# Design review: an antibody Fv against a Paenibacillus Asp23/Gls24 protein

The starting design is an antibody Fv set against two helical stretches of its target, an Asp23/Gls24 family envelope stress response protein from Paenibacillus (the sequence may be one domain of it). Nothing here is measured: every structure and outcome is a computed prediction. Residues are numbered sequentially along each chain, not by an antibody scheme.

Target: MMIQTSEGKVSISNQVITKITEKALRDIEGIRVVTGGLNDILSQLSSSRQSKGITIHRLDAVTNVELRIIVDYGVKIHQVCRELQQRVKNLIENITGSSIGEIFVKVEGIALD

Starting design: VH: EVQLVQSGPELKKPGASVKVSCKASGYNIAESIINWVRQAPGQGLEWMGWILGLIDQTTYADDFKGRFVFSLDTSVSTAYLQISSLKAEDTAVYYCERQSKESNWGQGTLVTVSS VL: DIQVTQSPSSLSASVGDRVTITCITSTDIGTLLNWYQQKPGKVPKLLISGASTLLPGVPSRFSGSGSGTDFTLTISSLQPEDVATYYCLQNYGDTFTFGQGTKVEIK

This is the structural model for those sequences.
């Protein structure tokens, strides 16, 4: 069962994790955030502004982050995804002082510009 | 090596203001939460709030909303705590603390408010 | 704000004794609770994060346990250098809360 709630409070870790992850995505070249195209899962979970392509799963104090991205044409996808996972994990763990579970990266397309 | 070096002790009169500095080295100050913690003489630790430069966000404990202001100057890698309208009850040691897996503390700044 | 009640406020024990300190929170915080040690005249030092994870360099006689609302710090065999005040901190909410502290002394 994947249910996470702060019972009417905004959990610092969820909002902080989302904002950190957005900054990390902007700092890595060759990656674009998924925008609008795959709305089913994220829109079902969203109450207001959903961070597009970022989903936070909490189970028993283990926080996992799912990232949905589009990569630029010609990048080495495995290298870029590994770099993204390391950057996101390192930033979140350094900022929160807490261990993060898994960073799952779903590559949903290639940008052909 | 991560270090947090705070400004020296301050002696103030009631009604004055004080600005405590906390200079960080060994990491990017904007990429970690900086907690501010107060300890009155002979008393326990009191969490005041935090600042996170990466996302331009501050949070204050209820008792510290109003006269206490956190700020950050990334160009000099320094966090600040400003206390206005000082009261005798503000006499305490003020710590900055980098929140991370390692947890790094400044050495503390004694602020004494005395008429 | 989440309330944290730490007990006892002080204790005195002999070298080699087992010492336990408890923190009880007003709401379920999972395992998001840290333990700090402050020796006289020193800055605080993080001992345990996430209720049970010892930081590097912390002696193995220290352990932490608990989840939800009830948390315990244990010193399995008290040593003279463990004279300090111990604090728990909940870091689950948007605002954090220290326990009141437990002063540990040697008889």
């Amino acid at each position: 069962m994947m249910i996470q709630t702060s019972e009417g409070k905004v959990s610092i870790s969820n909002q902080v994790i989302t904002k950190i992850t957005e900054k990390a995505l902007r700092d890595i070249e060759g990656i674009r955030v998924v925008t609008g195209g795959l709305n089913d899962i994220l829109s079902q979970l969203s109450s207001s502004r959903q961070s597009k392509g970022i989903t936070i799963h909490r189970l028993d104090a283990v926080t996992n982050v799912e990232l949905r991205i589009i990569v630029d044409y010609g990048v080495k996808i495995h290298q870029v995804c590994r770099e993204l996972q390391q950057r996101v994990k390192n930033l979140i763990e350094n900022i929160t002082g807490s261990s993060i579970g898994e960073i799952f990266v779903k590559v949903e397309g290639i940008a052909l510009d | 090596e991560v270090q947090l070096v705070q400004s020296g002790p301050e002696l103030k009169k009631p009604g004055a203001s004080v600005k405590v500095s906390c200079k960080a080295s060994g990491y990017n100050i904007a990429e970690s939460i900086i907690n501010w913690v107060r300890q009155a003489p002979g008393q326990g630790l009191e969490w005041m709030g935090w600042i996170l430069g990466l996302i331009d966000q501050t949070t204050y404990a209820d008792d510290f909303k109003g006269r206490f202001v956190f700020s950050l100057d990334t160009s000099v890698s320094t966090a600040y705590l400003q206390i206005s309208s000082l009261k005798a009850e503000d006499t305490a040691v003020y710590y900055c603390e980098r929140q991370s897996k390692e947890s790094n503390w400044g050495q503390g700044t004694l602020v004494t408010v005395s008429s | 704000d989440i309330q944290v009640t730490q007990s006892p406020s002080s204790l005195s024990a002999s070298v080699g004794d087992r010492v336990t300190i408890t923190c009880i929170t007003s709401t379920d915080i999972g395992t998001l609770l840290n333990w700090y040690q402050q020796k006289p005249g020193k800055v605080p030092k993080l001992l345990i994060s996430g209720a049970s994870t010892l930081l590097p360099g912390v002696p193995s006689r220290f352990s932490g346990s608990g989840s939800g609302t009830d948390f315990t710090l244990t010193i399995s065999s008290l040593q003279p250098e463990d004279v300090a005040t111990y604090y728990c901190l909940q870091n689950y909410g948007d605002t954090f809360t220290f326990g009141q502290g437990t002063k540990v002394e040697i008889k």

The heavy chain makes the main starting contacts. In CDR-H1, heavy Glu31 forms a salt bridge with target Arg87 and lies against Leu91, while heavy Ile33 meets target Ile95. In CDR-H2, heavy Trp50, Leu52, Leu54 and Ile55 together cover target Val16, Lys19, Ile20, Lys23 and Ile95, and heavy Gln57 hydrogen-bonds to Lys19. In CDR-H3, heavy Gln99 bonds to the backbone of target Thr96, heavy Ser100 rests against target Asn94, and heavy Lys101 pairs with target Glu93. Each mutant is made from the best design so far and compared with it.

Mutant 1. Changing heavy Glu31 to Phe and heavy Leu52 to Arg is expected to weaken the complex. Phe cannot keep the salt bridge to target Arg87, and Arg puts a charge where Leu touched the nonpolar target Ile95. Either could be costly, but the mutant has no reliable placement on the target to tell them apart. Neither is kept.

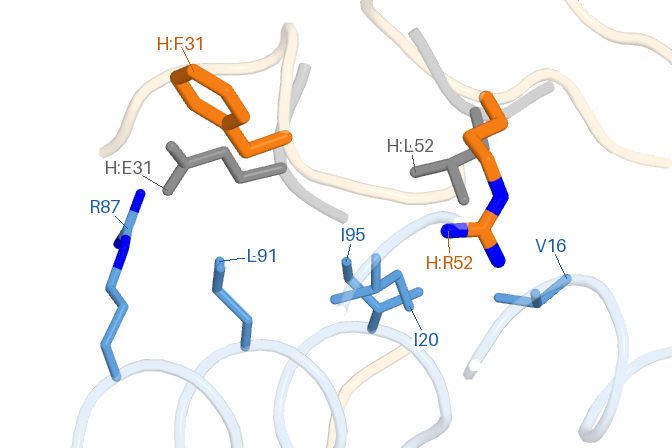
Heavy Glu31 to Phe and Leu52 to Arg, overlaid on the earlier pose near target Val16, Ile20, Arg87, Leu91 and Ile95, with old side chains gray, new ones orange and target residues blue. These views use one predicted model apiece and draw its polar contacts as dashes; the description keeps to bonds found in a majority of the models.

Mutant 2. With heavy Ile33 to Gln in place, predicted binding falls. The model no longer settles on a binding position. Since this mutation stands alone, the loss belongs to it, probably because a polar amide is a poor substitute for branched hydrocarbon against target Ile95. Ile33 stays.

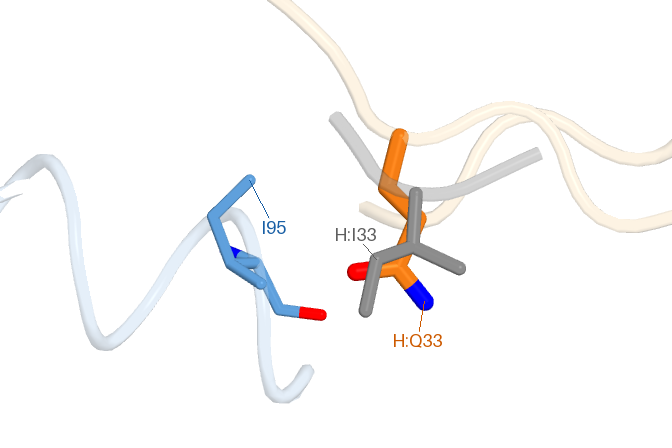
Heavy Ile33 to Gln beside target Ile95.

Mutant 3. If heavy Ile33 goes to Met and heavy Ile55 to Tyr, the binder is predicted to bind worse. Ile33 lay against target Ile95, and Ile55 against target Val16 and Lys19; the new contacts are uncertain. Flexible Met and bulky Tyr are both largely nonpolar, so shape may matter as well as hydrophobicity. Both are dropped.

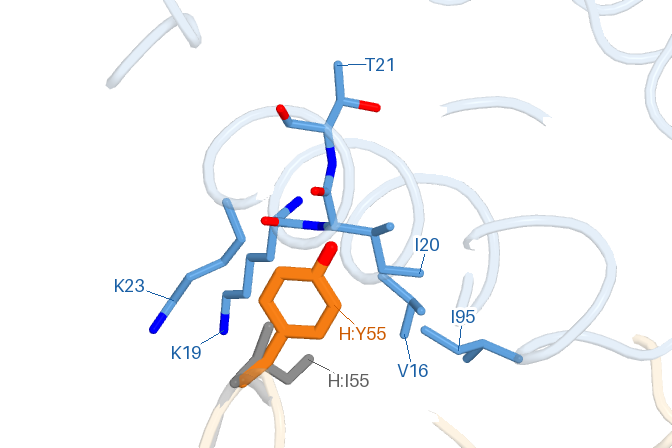
Heavy Ile55 to Tyr, overlaid on the earlier pose near target Val16, Lys19, Ile20 and Lys23.

Mutant 4. The light Phe96 to Trp variant is predicted to be better able to bind the target. In CDR-L3, Phe had no consistent target contact, whereas Trp just reaches target Ser11. Heavy Lys101 also gains contact with target Gly97. The larger ring may fill space at the interface, though such small contact changes explain the gain only partly. This becomes the best design so far.

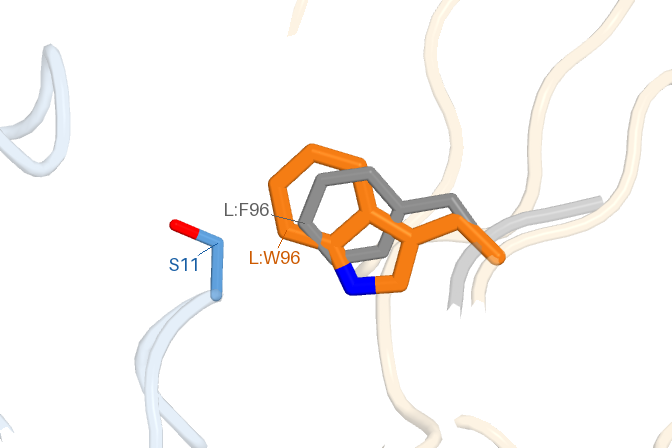
Light Phe96 to Trp near target Ser11, with the old binder overlaid on the new pose.

Mutant 5. Changing heavy Ile33 to Val and light Asn91 to Ser is expected to weaken the complex. Val is a carbon shorter than the Ile that met target Ile95, and Ser shortens a CDR-L3 residue that only grazed target Ser11. No dependable pose emerges, and the loss cannot be assigned to either mutation. The pair is discarded.

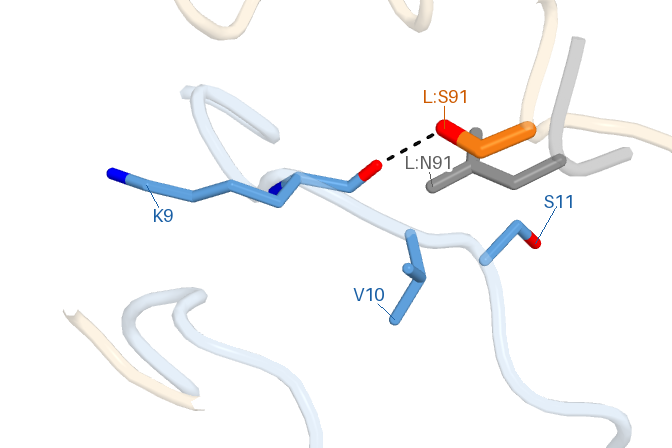
Light Asn91 to Ser beside target Lys9, Val10 and Ser11.

Mutant 6. With heavy Leu52 to Met and light Gly30 to Asn in place, predicted binding falls sharply. Leu52 bridged target Ile20 and Ile95, while Gly30, in CDR-L1, had no lasting contact. Met may fit between the two isoleucines less snugly, or Asn may disturb its loop; the docking is too uncertain to say. Neither carries forward.

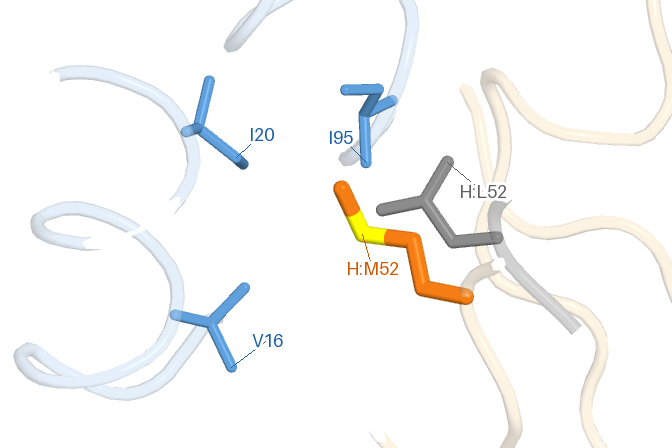
Heavy Leu52 to Met among target Val16, Ile20 and Ile95.

Mutant 7. If heavy Ser32 goes to Phe and heavy Ile55 to Tyr, the binder is predicted to bind much worse. Small Ser32 brushed target Asn94 and Ile95, and Ile55 lay along target Lys19 and Ile20. Two aromatic rings may crowd this surface, although no trustworthy pose shows it. Tyr55 has now appeared in two losing pairs, but never alone. Both mutations are dropped.

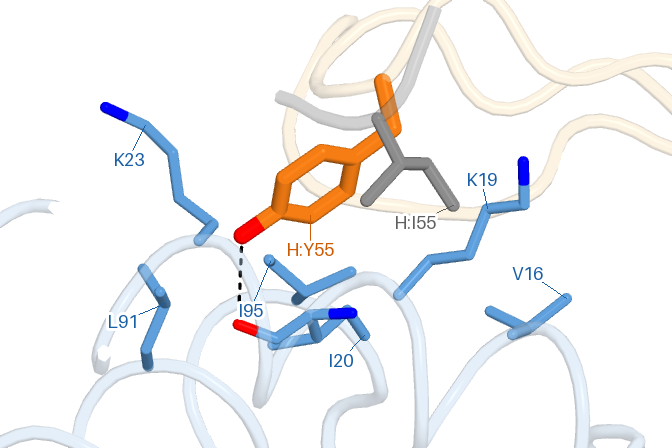
Heavy Ile55 to Tyr near target Val16, Lys19, Ile20, Lys23, Leu91 and Ile95.

Mutant 8. The variant with heavy Lys101 to Pro and light Leu32 to Phe is predicted to be better able to bind. Pro gives up the salt bridge to target Glu93 and the contact with Gly97, resting against Asn94 instead. Phe, in CDR-L1, covers target Val10 and Ser11 as Leu did. The pose shifts: heavy Gln99 meets target Val10, heavy Ser100 bonds to the target Gly97 backbone, and light Leu55 reaches target Glu7. A stiffer CDR-H3 and a broader ring may both help, and that salt bridge is evidently dispensable here. The pair joins the best design so far.

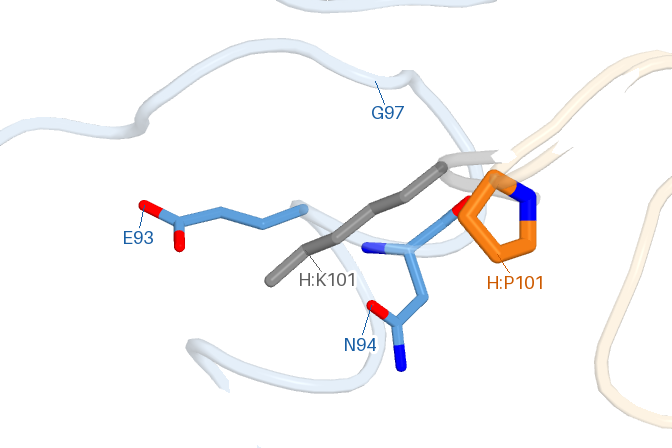
Heavy Lys101 to Pro near target Glu93, Asn94 and Gly97.

Mutant 9. Changing heavy Leu54 to Ser and light Ser49 to His is expected to weaken the complex greatly. Leu54 spanned target Ile20, Lys23 and Leu91, a patch Ser is probably too small and polar to cover. Light Ser49, a framework residue, bonded to the backbone of target Ser6, where His may not fit. The mutant finds no convincing position, and neither change is kept.

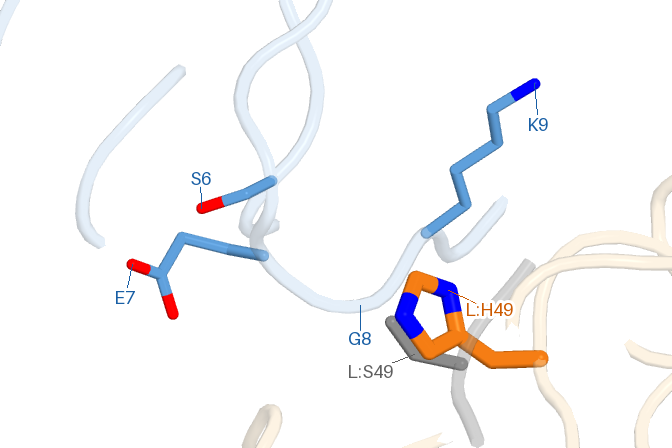
Light Ser49 to His beside target Ser6, Glu7, Gly8 and Lys9.

Mutant 10. With light Phe32 to Gly and light Gly50 to Arg in place, predicted binding drops steeply. Gly loses the ring's contacts with target Val10 and Ser11. In CDR-L2, Gly50 skimmed target Lys9, but Arg skims Gly97 and Ser99 in a shifted pose. Heavy Glu31 loses target Arg87 and Leu91, and heavy Leu54 loses target Ile20. New contacts, from heavy Trp50 to target Val16, heavy Ser100 to the target Glu93 backbone and light Tyr92 to target Ala61, apparently do not compensate. The pair is discarded.

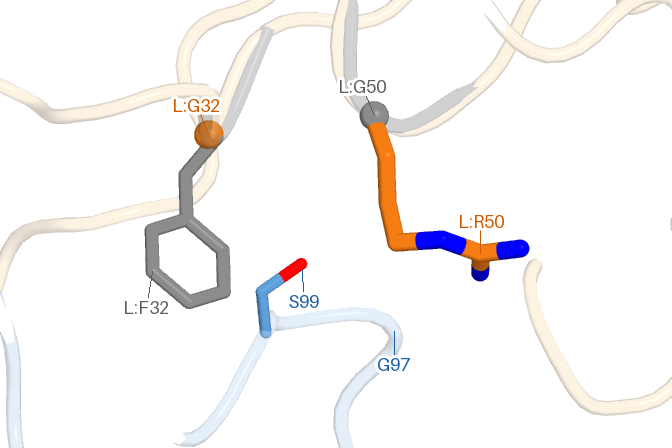
Light Phe32 to Gly and Gly50 to Arg near target Gly97 and Ser99, with the old binder overlaid on the new pose.

Mutant 11. If heavy Gln99 goes to Asp and light Gly50 to Arg, the binder is predicted to bind far worse. Asp would bring a charge against the nonpolar target Val10, which Gln touched, and Arg would put bulk and positive charge beside target Lys9. The resulting pose is unresolved. Arg50 is suspect after two large losses, though it is never isolated. Neither mutation is retained.

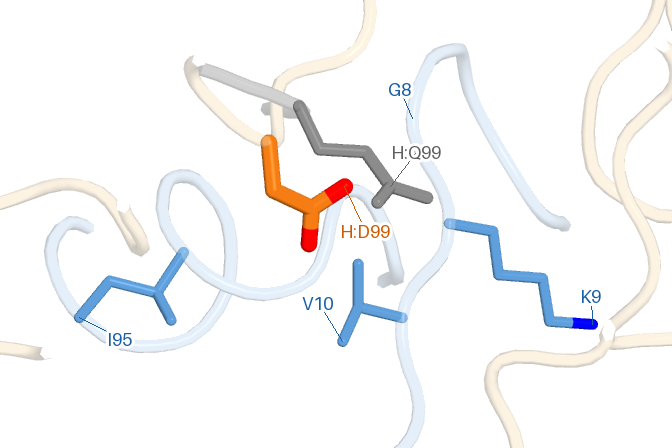
Heavy Gln99 to Asp, overlaid on the earlier pose near target Gly8, Lys9, Val10 and Ile95.

Mutant 12. The variant with heavy Glu31 to Tyr and heavy Ile55 to Gln is predicted to be much less able to bind. Tyr, like Phe earlier, removes the charge that pairs with target Arg87. Gln makes the contact with target Lys19 and Ile20 more polar. Both are plausible costs, but the model cannot place this mutant with any certainty. Glu31 and Ile55 stay.

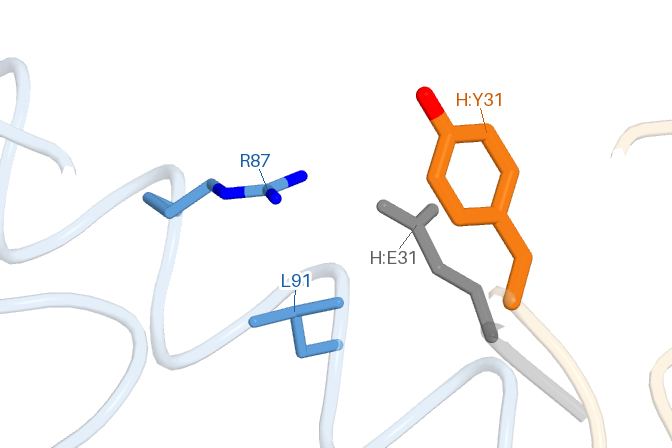
Heavy Glu31 to Tyr, overlaid on the earlier pose near target Arg87 and Leu91.

Mutant 13. Changing heavy Leu52 to Phe and light Thr31 to Glu is expected to weaken the complex severely. Thr31, in CDR-L1, only grazed target Lys9, and no clear pose shows Glu pairing with it. Arg, Met and Phe at heavy 52 have all appeared in losing pairs, suggesting that the space between target Ile20 and Ile95 suits the shape of Leu. Both changes are dropped.

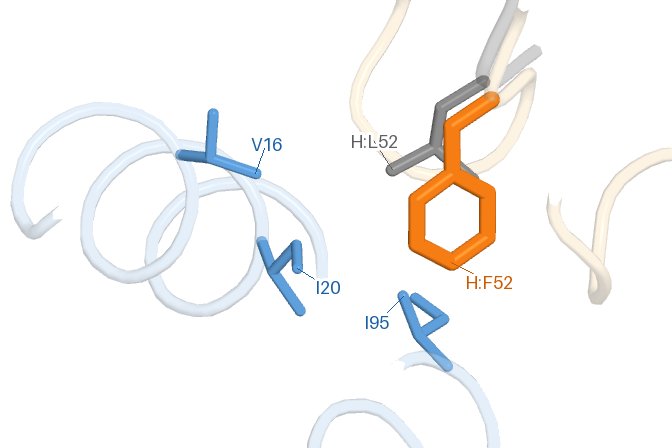
Heavy Leu52 to Phe, overlaid on the earlier pose near target Val16, Ile20 and Ile95.

Mutant 14. With light Thr31 to Ile and light Asn91 to Ser in place, predicted binding rises. Ile loses the faint touch on target Lys9. Ser keeps the hydrogen bonds Asn made to the backbone of target Lys9 and Ser11, and adds contact with Val10. Light Asn34 gains a bond to the target Lys9 backbone, and light Ser49 bonds to the target Glu7 backbone and meets Gly8, while light Leu55 loses Glu7. The smaller Ser may let the target loop settle closer. Its loss in mutant 5 could therefore reflect the accompanying Val33 or the different background. Both mutations enter the best design so far.

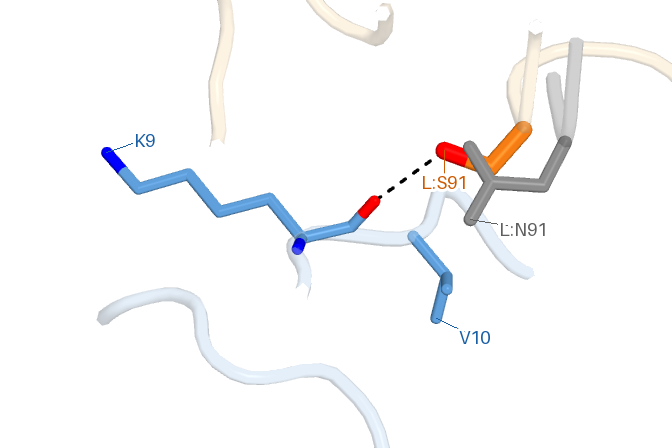
Light Asn91 to Ser beside target Lys9 and Val10.

Mutant 15. If heavy Gln99 goes to Val and light Gly30 to Glu, the binder is predicted to bind better. Val only brushes target Lys9 and Val10, where Gln sat firmly against Val10, and Glu just reaches target Ala61. Light Phe32 trades target Lys9 for Gly8, light Ser49 does the reverse, light Tyr92 gains target Ser11, and heavy Ile55 loses target Val16. These exchanges do not clearly explain the gain. Both mutations are kept.

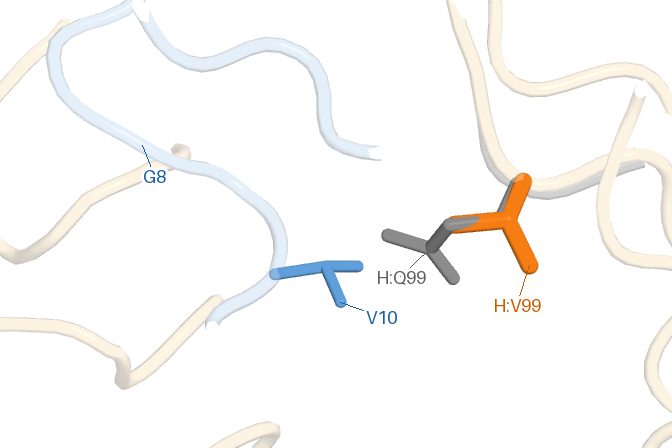
Heavy Gln99 to Val near target Gly8 and Val10.

Mutant 15 is the best design overall, with a confidently modelled interface and predicted binding far better than at the start. It carries heavy Val99 and Pro101, and light Glu30, Ile31, Phe32, Ser91 and Trp96.

Final design: VH: EVQLVQSGPELKKPGASVKVSCKASGYNIAESIINWVRQAPGQGLEWMGWILGLIDQTTYADDFKGRFVFSLDTSVSTAYLQISSLKAEDTAVYYCERVSPESNWGQGTLVTVSS VL: DIQVTQSPSSLSASVGDRVTITCITSTDIEIFLNWYQQKPGKVPKLLISGASTLLPGVPSRFSGSGSGTDFTLTISSLQPEDVATYYCLQSYGDTWTFGQGTKVEIK

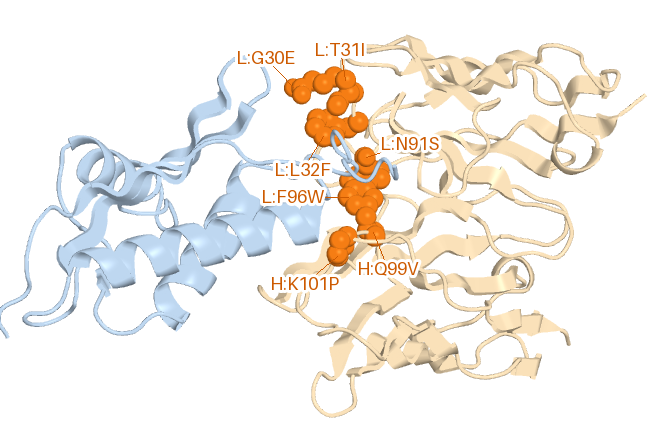
The whole final complex, with the target pale blue, the binder pale orange and side chains that differ from the start as orange spheres.

Against the target's helices, the predictions favor the original heavy-chain residues: aliphatic Ile33, Leu52, Leu54 and Ile55 over target Ile20, Leu91 and Ile95, and acidic Glu31 at target Arg87. Heavy Trp50 at target Val16 and Gln57 at target Lys19 complete this face, though neither is varied. In CDR-H3, the favored combination has heavy Pro101 against target Asn94, with Ser100 bonding to the target backbone nearby.

Along the target loop from Gly8 to Ser13, the predictions favor aromatic cover and backbone hydrogen bonds. Light Phe32 and Trp96 lie against target Val10, and light Tyr92 against target Ser11. Light Asn34, Gly50, Ser91, Gly93 and Asp94 supply the bonds, and light Leu46 and Ser49 flank target Lys9.

The predictions argue against Gln at heavy 33. More tentatively, since these changes came in pairs, they disfavor removing the heavy Glu31 charge, reshaping or polarizing the aliphatic patch, placing Asp at heavy 99, stripping the ring from light 32, and adding bulk at heavy 32 or light 49 and 50.